Side-chain swaps in a minibinder against a cold-shock domain protein

The target is a CSD (cold-shock domain)-containing protein from Gammaproteobacteria: MSKETGYINAFNDFKGFGFIRREKGKDVYFSIDDFETEVEFEAVSVGLQVAFLVKKEAKGPKAFCIEFS

The starting design is a minibinder of 93 residues: SKEAIRRAKEVLRKVIKELEEHPDGDVDRDKLREFYDEIKRIVEESGDPALKKAFDQLKIIKEFADGKGRTPPAFLADFVKEFLELLEEVENQ

This is the structural model for those sequences.
Amino acid sequence: MSKETGYINAFNDFKGFGFIRREKGKDVYFSIDDFETEVEFEAVSVGLQVAFLVKKEAKGPKAFCIEFS
Amino acid sequence: SKEAIRRAKEVLRKVIKELEEHPDGDVDRDKLREFYDEIKRIVEESGDPALKKAFDQLKIIKEFADGKGRTPPAFLADFVKEFLELLEEVENQ
């Protein structure tokens, strides 16, 4: 299982979701609930590096199995 | 201030409309840039530190308007809609 890498480009700290920017392709939606382990809102900030898997959804790509890298 | 928030929300609704009318991403980038700049002016004129802090989340719109945005428009529209809710939280300070 091969994860992609990217960085958190936007994060709504009220609702706990945002977007991951990767080298190529569309930005990837994530929810704080999509991390592999439970993560507090305060641990998430713009610029942090993450590794993640991607699944296609109707609105676009969504991340899952997210971990800080 | 509540008036600055009201004005900002009005412009943000125009951003949402543009994104929803062009789900394939074929948006009027000049128009989006004008909307972003108008919101920026409203926020700066307000002098409201909470509103200025919240405005940092809208950088993704500027990236999209500058042709660097790779966020699917439907997700971006959802992000802006939830940002309106965040503004209501700031307004109730």

The target site is a sheet displaying the aromatic rings of Phe17, Phe19 and Tyr29, bordered by loops carrying Phe14, Lys15, Lys26, Asp27 and Lys59. The binder meets it with helix 3, helix 4 and the loop between them. Every structure and binding outcome here is computed rather than measured.

1. Q: What does D78N + E82L, in helix 4, do to the starting design? A: Computed binding goes down sharply. The binder's Asp78 and Glu82 form salt bridges with target Lys59 and Lys15, respectively. Losing those charges may be the cost, but the variant cannot be placed reliably, and neither swap is tested alone.

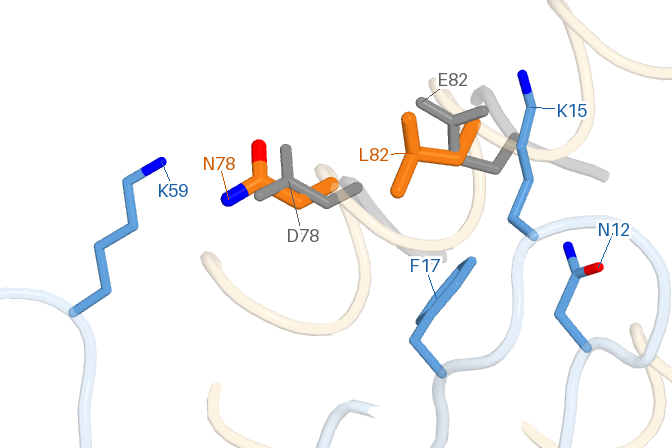
D78N + E82L near target Lys15, Phe17 and Lys59, with old side chains gray, new ones orange and target residues blue. Only one of the repeated predictions is pictured each time, with dashes for its possible hydrogen bonds; a bond that most other predictions lack is treated as absent in the text.

2. Q: How does T71V, in the binder's loop, fare? A: It ranks lower than the start. Thr71 rests against target Phe19 and hydrogen-bonds to target Asp27. Valine is similar in size but lacks the hydroxyl, suggesting that this bond matters, although the variant's own contacts are uncertain.

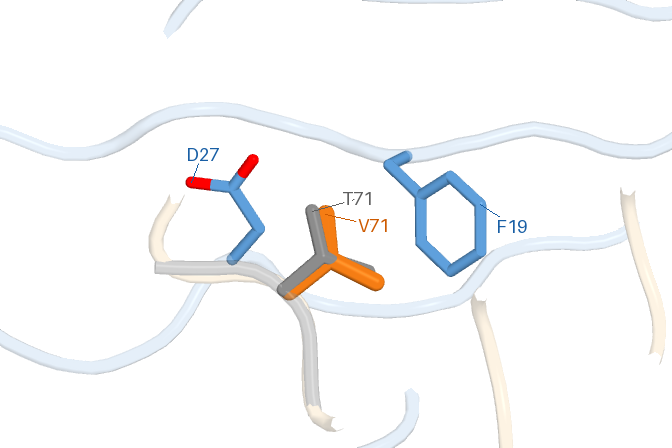
T71V beside target Phe19 and Asp27.

3. Q: What about R70K, next door? A: The ranking is essentially unchanged. Binder Arg70 hydrogen-bonds to the target backbone at Arg22 and Gly25, whereas lysine reaches it at Glu23. Both keep a backbone-to-backbone bond with target Asp27, which may explain the tolerance. The start remains the running best.

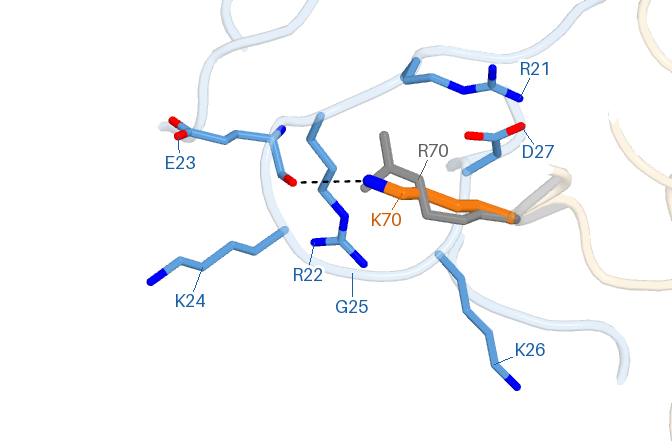
R70K along target residues Arg21 to Asp27.

4. Q: And the two together, R70K + T71V? A: The pair is disfavored by the calculation. No dependable bound arrangement emerges, but the single swaps point to the loss of binder Thr71 as the likely cause.

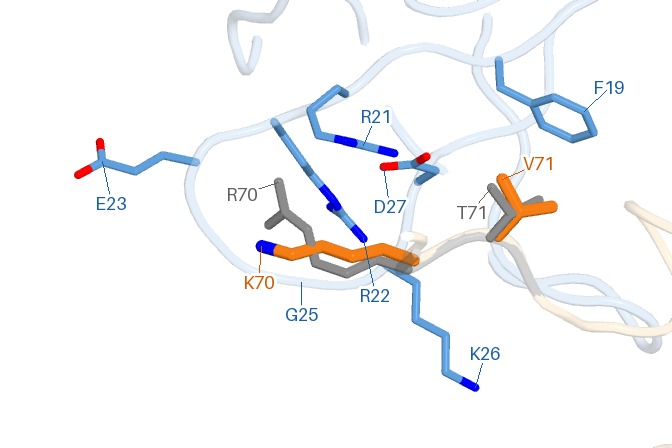
R70K + T71V near target Phe19, Lys26 and Asp27.

5. Q: What follows from F75R, in helix 4? A: Computed binding goes up greatly, and this becomes the running best. Like the binder's Phe75, arginine lies against target Phe19, Tyr29 and Lys59, but it adds a salt bridge to target Glu57 and a hydrogen bond to the backbone of target Gly60. Its long stem apparently stands in for the ring while its charged tip gains partners.

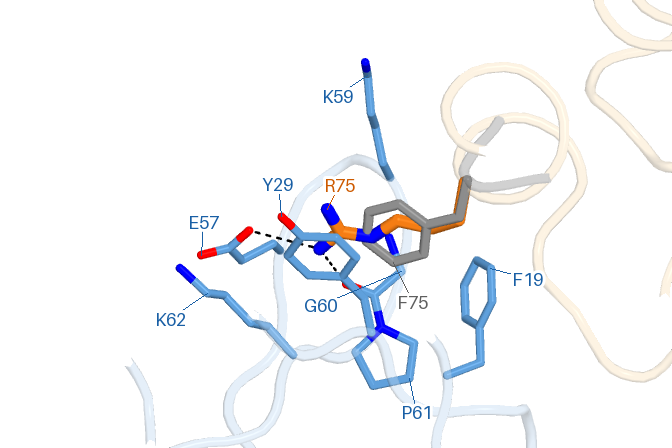
F75R among target Phe19, Tyr29, Glu57 and Gly60.

6. Q: With Arg75 in the binder, how does L76V + L86Q in helix 4 compare? A: It is expected to be a weaker binder. Binder position 76 only grazes target Phe19 either way, and position 86 still meets target Phe14, while binder Glu63 loses its hydrogen bond to target Asn9. A polar amide may suit the ring poorly, but either swap could be responsible.

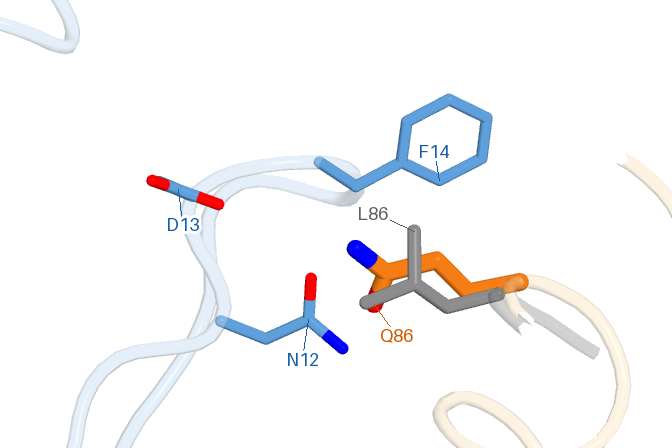
L86Q beside target Asn12, Asp13 and Phe14.

7. Q: Does L86I make a difference? A: Yes, it ranks lower. Both isomers touch target Phe14, so the contacts do not explain the drop.

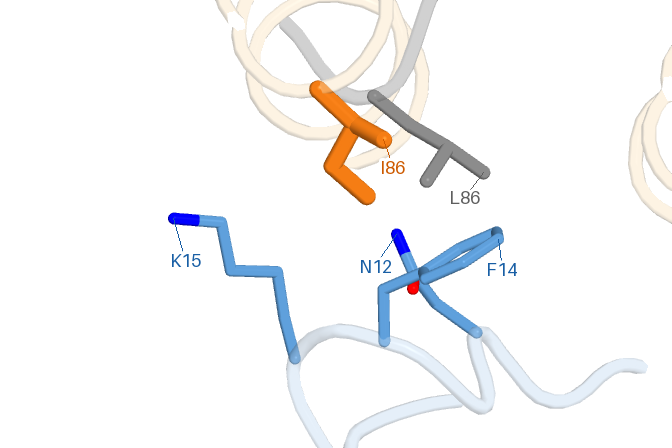
L86I near target Asn12, Phe14 and Lys15.

8. Q: What happens with T71K in the loop? A: Computed binding goes down. Lysine replaces threonine's hydrogen bond to target Asp27 with a salt bridge and bonds to target Asn9, but sits near the like charge of target Arg21. Binder Ile60 and Glu63 lose their respective contacts with target Phe19 and Asn9. Taken with valine, this suggests a spot suited to something both small and polar.

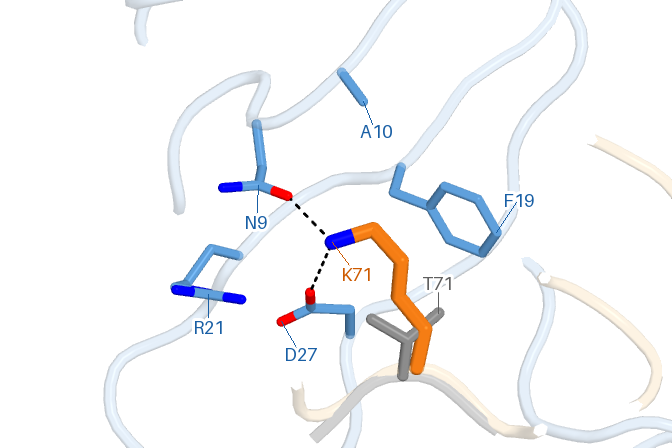
T71K among target Asn9, Phe19, Arg21 and Asp27.

9. Q: Where does Q57R + E82R, one swap each in helices 3 and 4, land? A: It ranks far lower. Binder Gln57 hardly reaches the target, whereas Arg57 pairs with target Asp13. Binder Arg82 stays on target Phe17 and bonds to target Tyr29, but gives up the salt bridge to target Lys15. Positive charge may be unwelcome near that lysine, though the swaps cannot be separated.

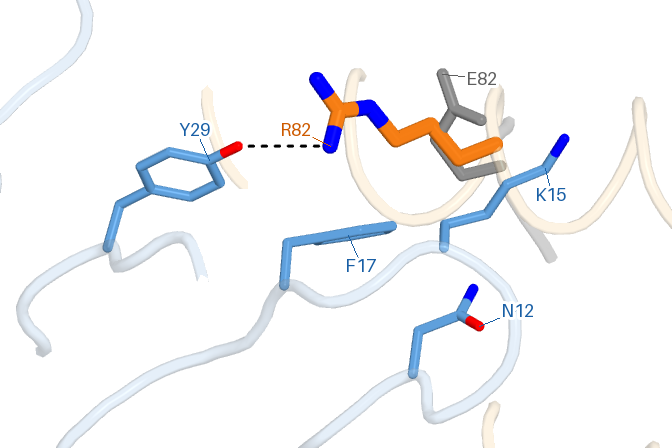
E82R near target Lys15, Phe17 and Tyr29.

10. Q: What is the effect of F79E, in helix 4? A: The calculation strongly disfavors it. Binder Phe79 nestles against target Asn12, Phe17 and Phe19, and the variant has no trustworthy docking position. Burying a carboxylate against those rings would probably cost hydration as well as aromatic packing.

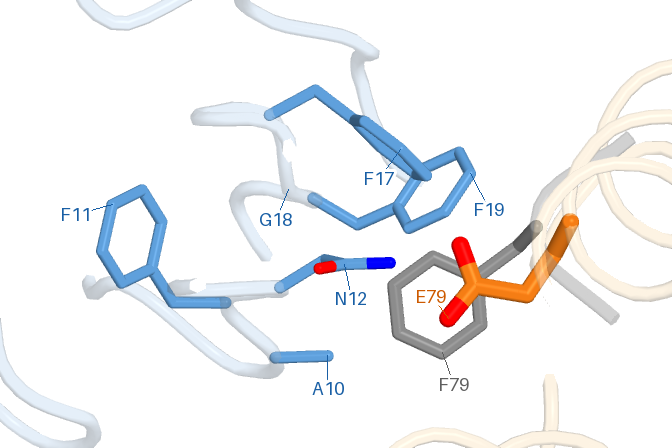
F79E facing target Asn12, Phe17 and Phe19.

11. Q: How about A74E + R75H, early in helix 4? A: This is expected to be a much weaker binder. Binder position 74 touches target Lys59 before and after. His75 keeps the contacts with target Phe19 and Tyr29 but lacks arginine's bonds to target Glu57 and Gly60. That loss is a plausible cause, although Glu74 may contribute.

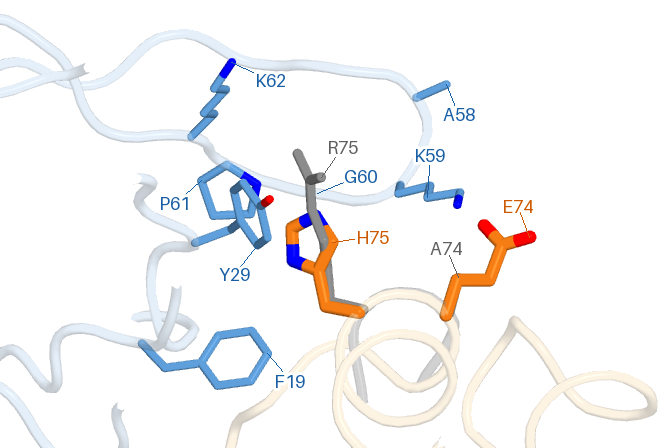
A74E + R75H near target Phe19, Tyr29, Lys59 and Gly60.

12. Q: What comes of E63G + R70L, in helix 3 and the loop? A: Computed binding goes down. Glycine forfeits Glu63's hydrogen bond to target Asn9 and salt bridge to target Arg21, and may loosen the helix. Leucine keeps the backbone bond to target Asp27 but drops Arg70's bonds to target Glu23 and Gly25. Either loss could matter.

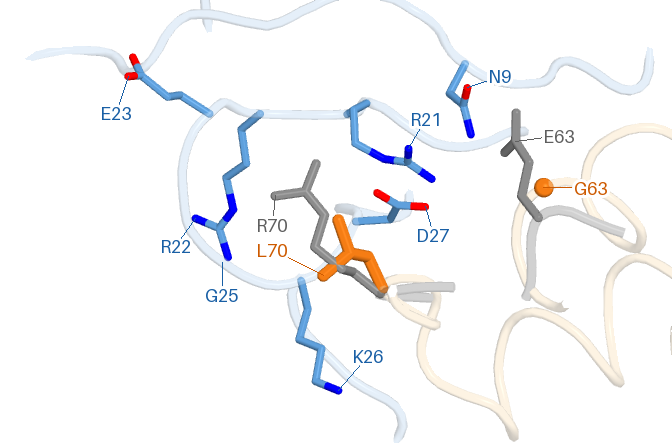
E63G + R70L near target Asn9, Arg21, Gly25 and Asp27.

13. Q: And Q57A + P72D, also in helix 3 and the loop? A: It ranks about level and is not carried forward. Binder position 57 stays marginal, while Asp72 keeps proline's neighbors and adds a salt bridge to target Lys26. Binder Lys53 gains one with target Asp13, and binder Glu82 loses its own with target Lys15. Gains and losses may cancel.

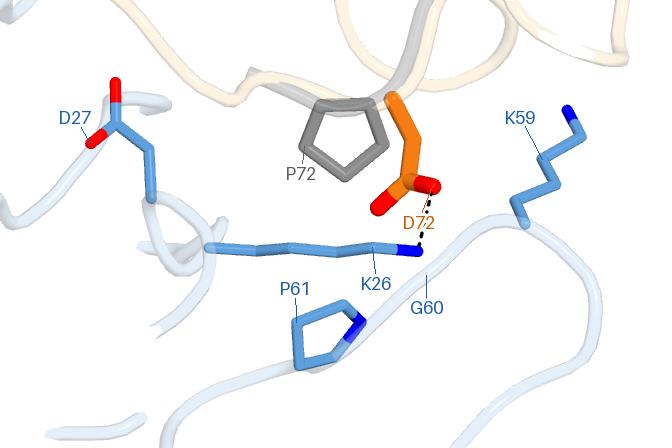
P72D beside target Lys26, Lys59 and Gly60.

14. Q: Does E63D, in helix 3, matter? A: Yes, computed binding goes down steeply. Aspartate retains the salt bridge with target Arg21 but loses the hydrogen bond to target Asn9. Glutamate's extra methylene seems to provide the reach to serve both.

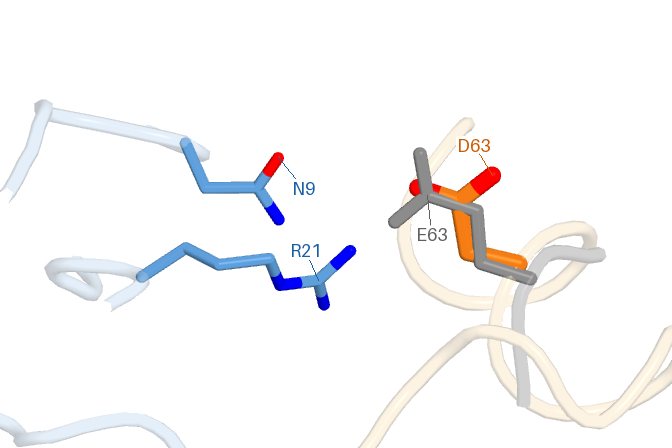
E63D with target Asn9 and Arg21.

15. Q: What does I60H do in the same helix? A: Computed binding holds about steady, and the running best stands. Isoleucine's contact with target Phe19 gives way to a histidine hydrogen bond with target Asn9, whose backbone also bonds to the binder's own Lys59. These may compensate for binder Glu63 letting go of that asparagine.

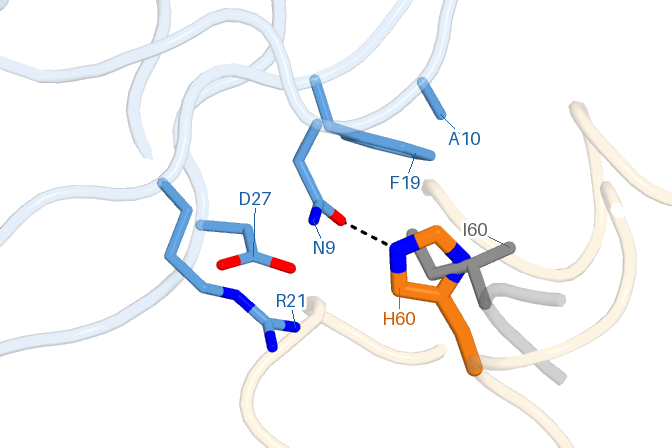
I60H near target Asn9, Phe19 and Arg21.

16. Q: How does L86A, in helix 4, compare? A: It ranks about the same and is not kept. Alanine still touches target Phe14, and binder Phe79 gains contact with target Phe11 and Gly18. Bulk appears unnecessary here, so isoleucine's trouble may lie in its branching near the backbone.

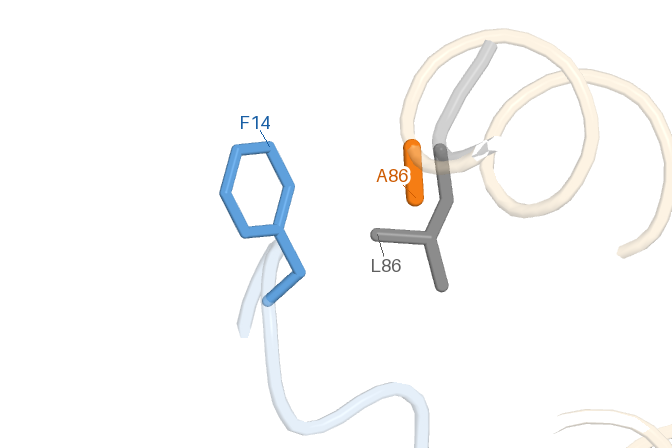
L86A beside target Phe14.

17. Q: What results from E82A + E89A, both in helix 4? A: The design is expected to be a much stronger binder and becomes the running best. Ala82 loses the salt bridge but sits against target Lys15 and Phe17, and Ala89 stays on target Phe14. Binder Gln57 gains a hydrogen bond to target Asn12, and binder Phe79 reaches target Phe11. Small, helix-friendly side chains may suit these aromatic surfaces better than acids, though neither swap can be credited alone.

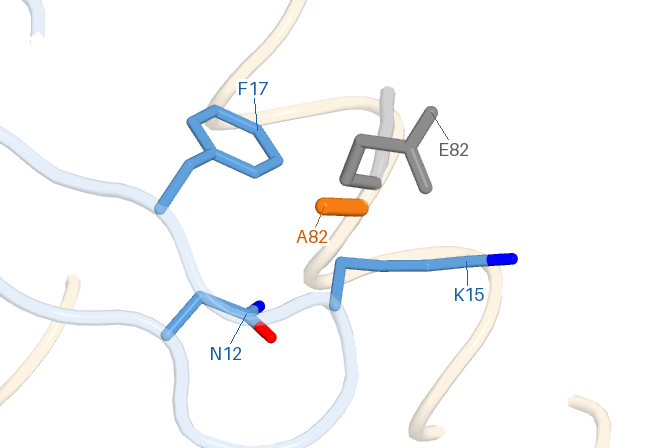
E82A near target Asn12, Lys15 and Phe17.

18. Q: On this background, what does R75V do? A: It ranks far lower. Valine still contacts target Phe19, Tyr29 and Lys59 but cannot make the bonds to target Glu57 and Gly60. Phenylalanine and histidine lack them too, supporting the inference that arginine's tip supplies its advantage.

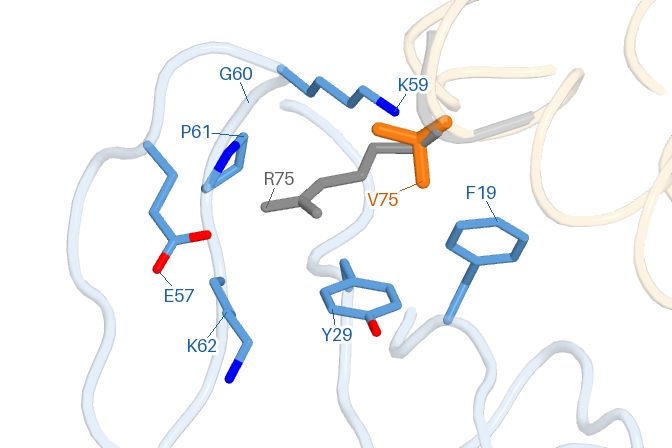
R75V among target Phe19, Tyr29, Glu57 and Gly60.

19. Q: How does A89V, late in helix 4, fare? A: The calculation has no real preference, so alanine stays. Either residue meets target Phe14, and the extra bulk brings no evident benefit.

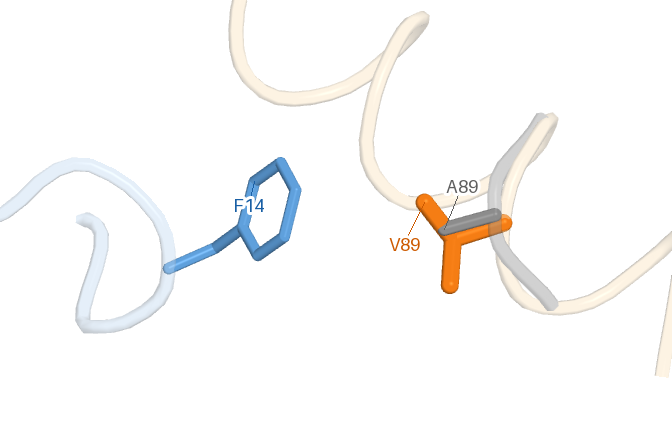
A89V beside target Phe14.

The best design overall carries F75R + E82A + E89A, ranks far higher than the start and has a confidently predicted interface: SKEAIRRAKEVLRKVIKELEEHPDGDVDRDKLREFYDEIKRIVEESGDPALKKAFDQLKIIKEFADGKGRTPPARLADFVKAFLELLEAVENQ

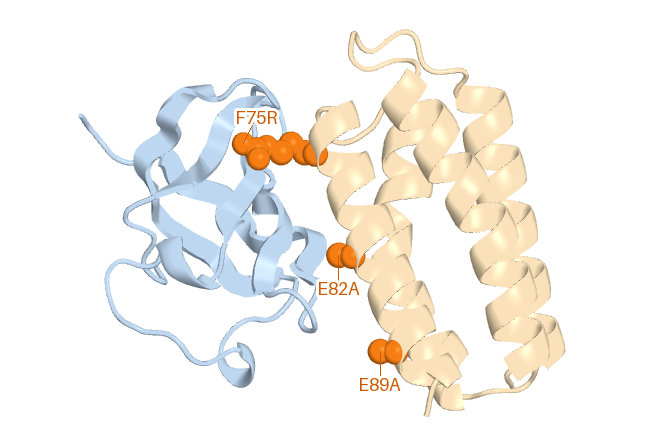
The final complex, with the target pale blue, the binder pale orange and the side chains of F75R + E82A + E89A as orange spheres.

The predictions favor a binder that covers the target's Phe17 and Phe19 with an aromatic ring at position 79 and surrounds it with polar groups of the right reach. Binder Arg75 extends to target Glu57 and Gly60, binder Glu63 spans target Asn9 and Arg21, and binder Thr71 offers a hydroxyl to target Asp27. Alanines at binder positions 82 and 89 are favored as a pair, while Asp78 and Glu85 keep their salt bridges to target Lys59 and Lys15.

The binder has some latitude, tolerating histidine at 60, lysine at 70, alanine at 86 and valine at 89. The calculations argue against glutamate at 79, a shorter acid at 63, valine or lysine at 71, isoleucine at 86, and side chains at 75 that lack arginine's length and charge.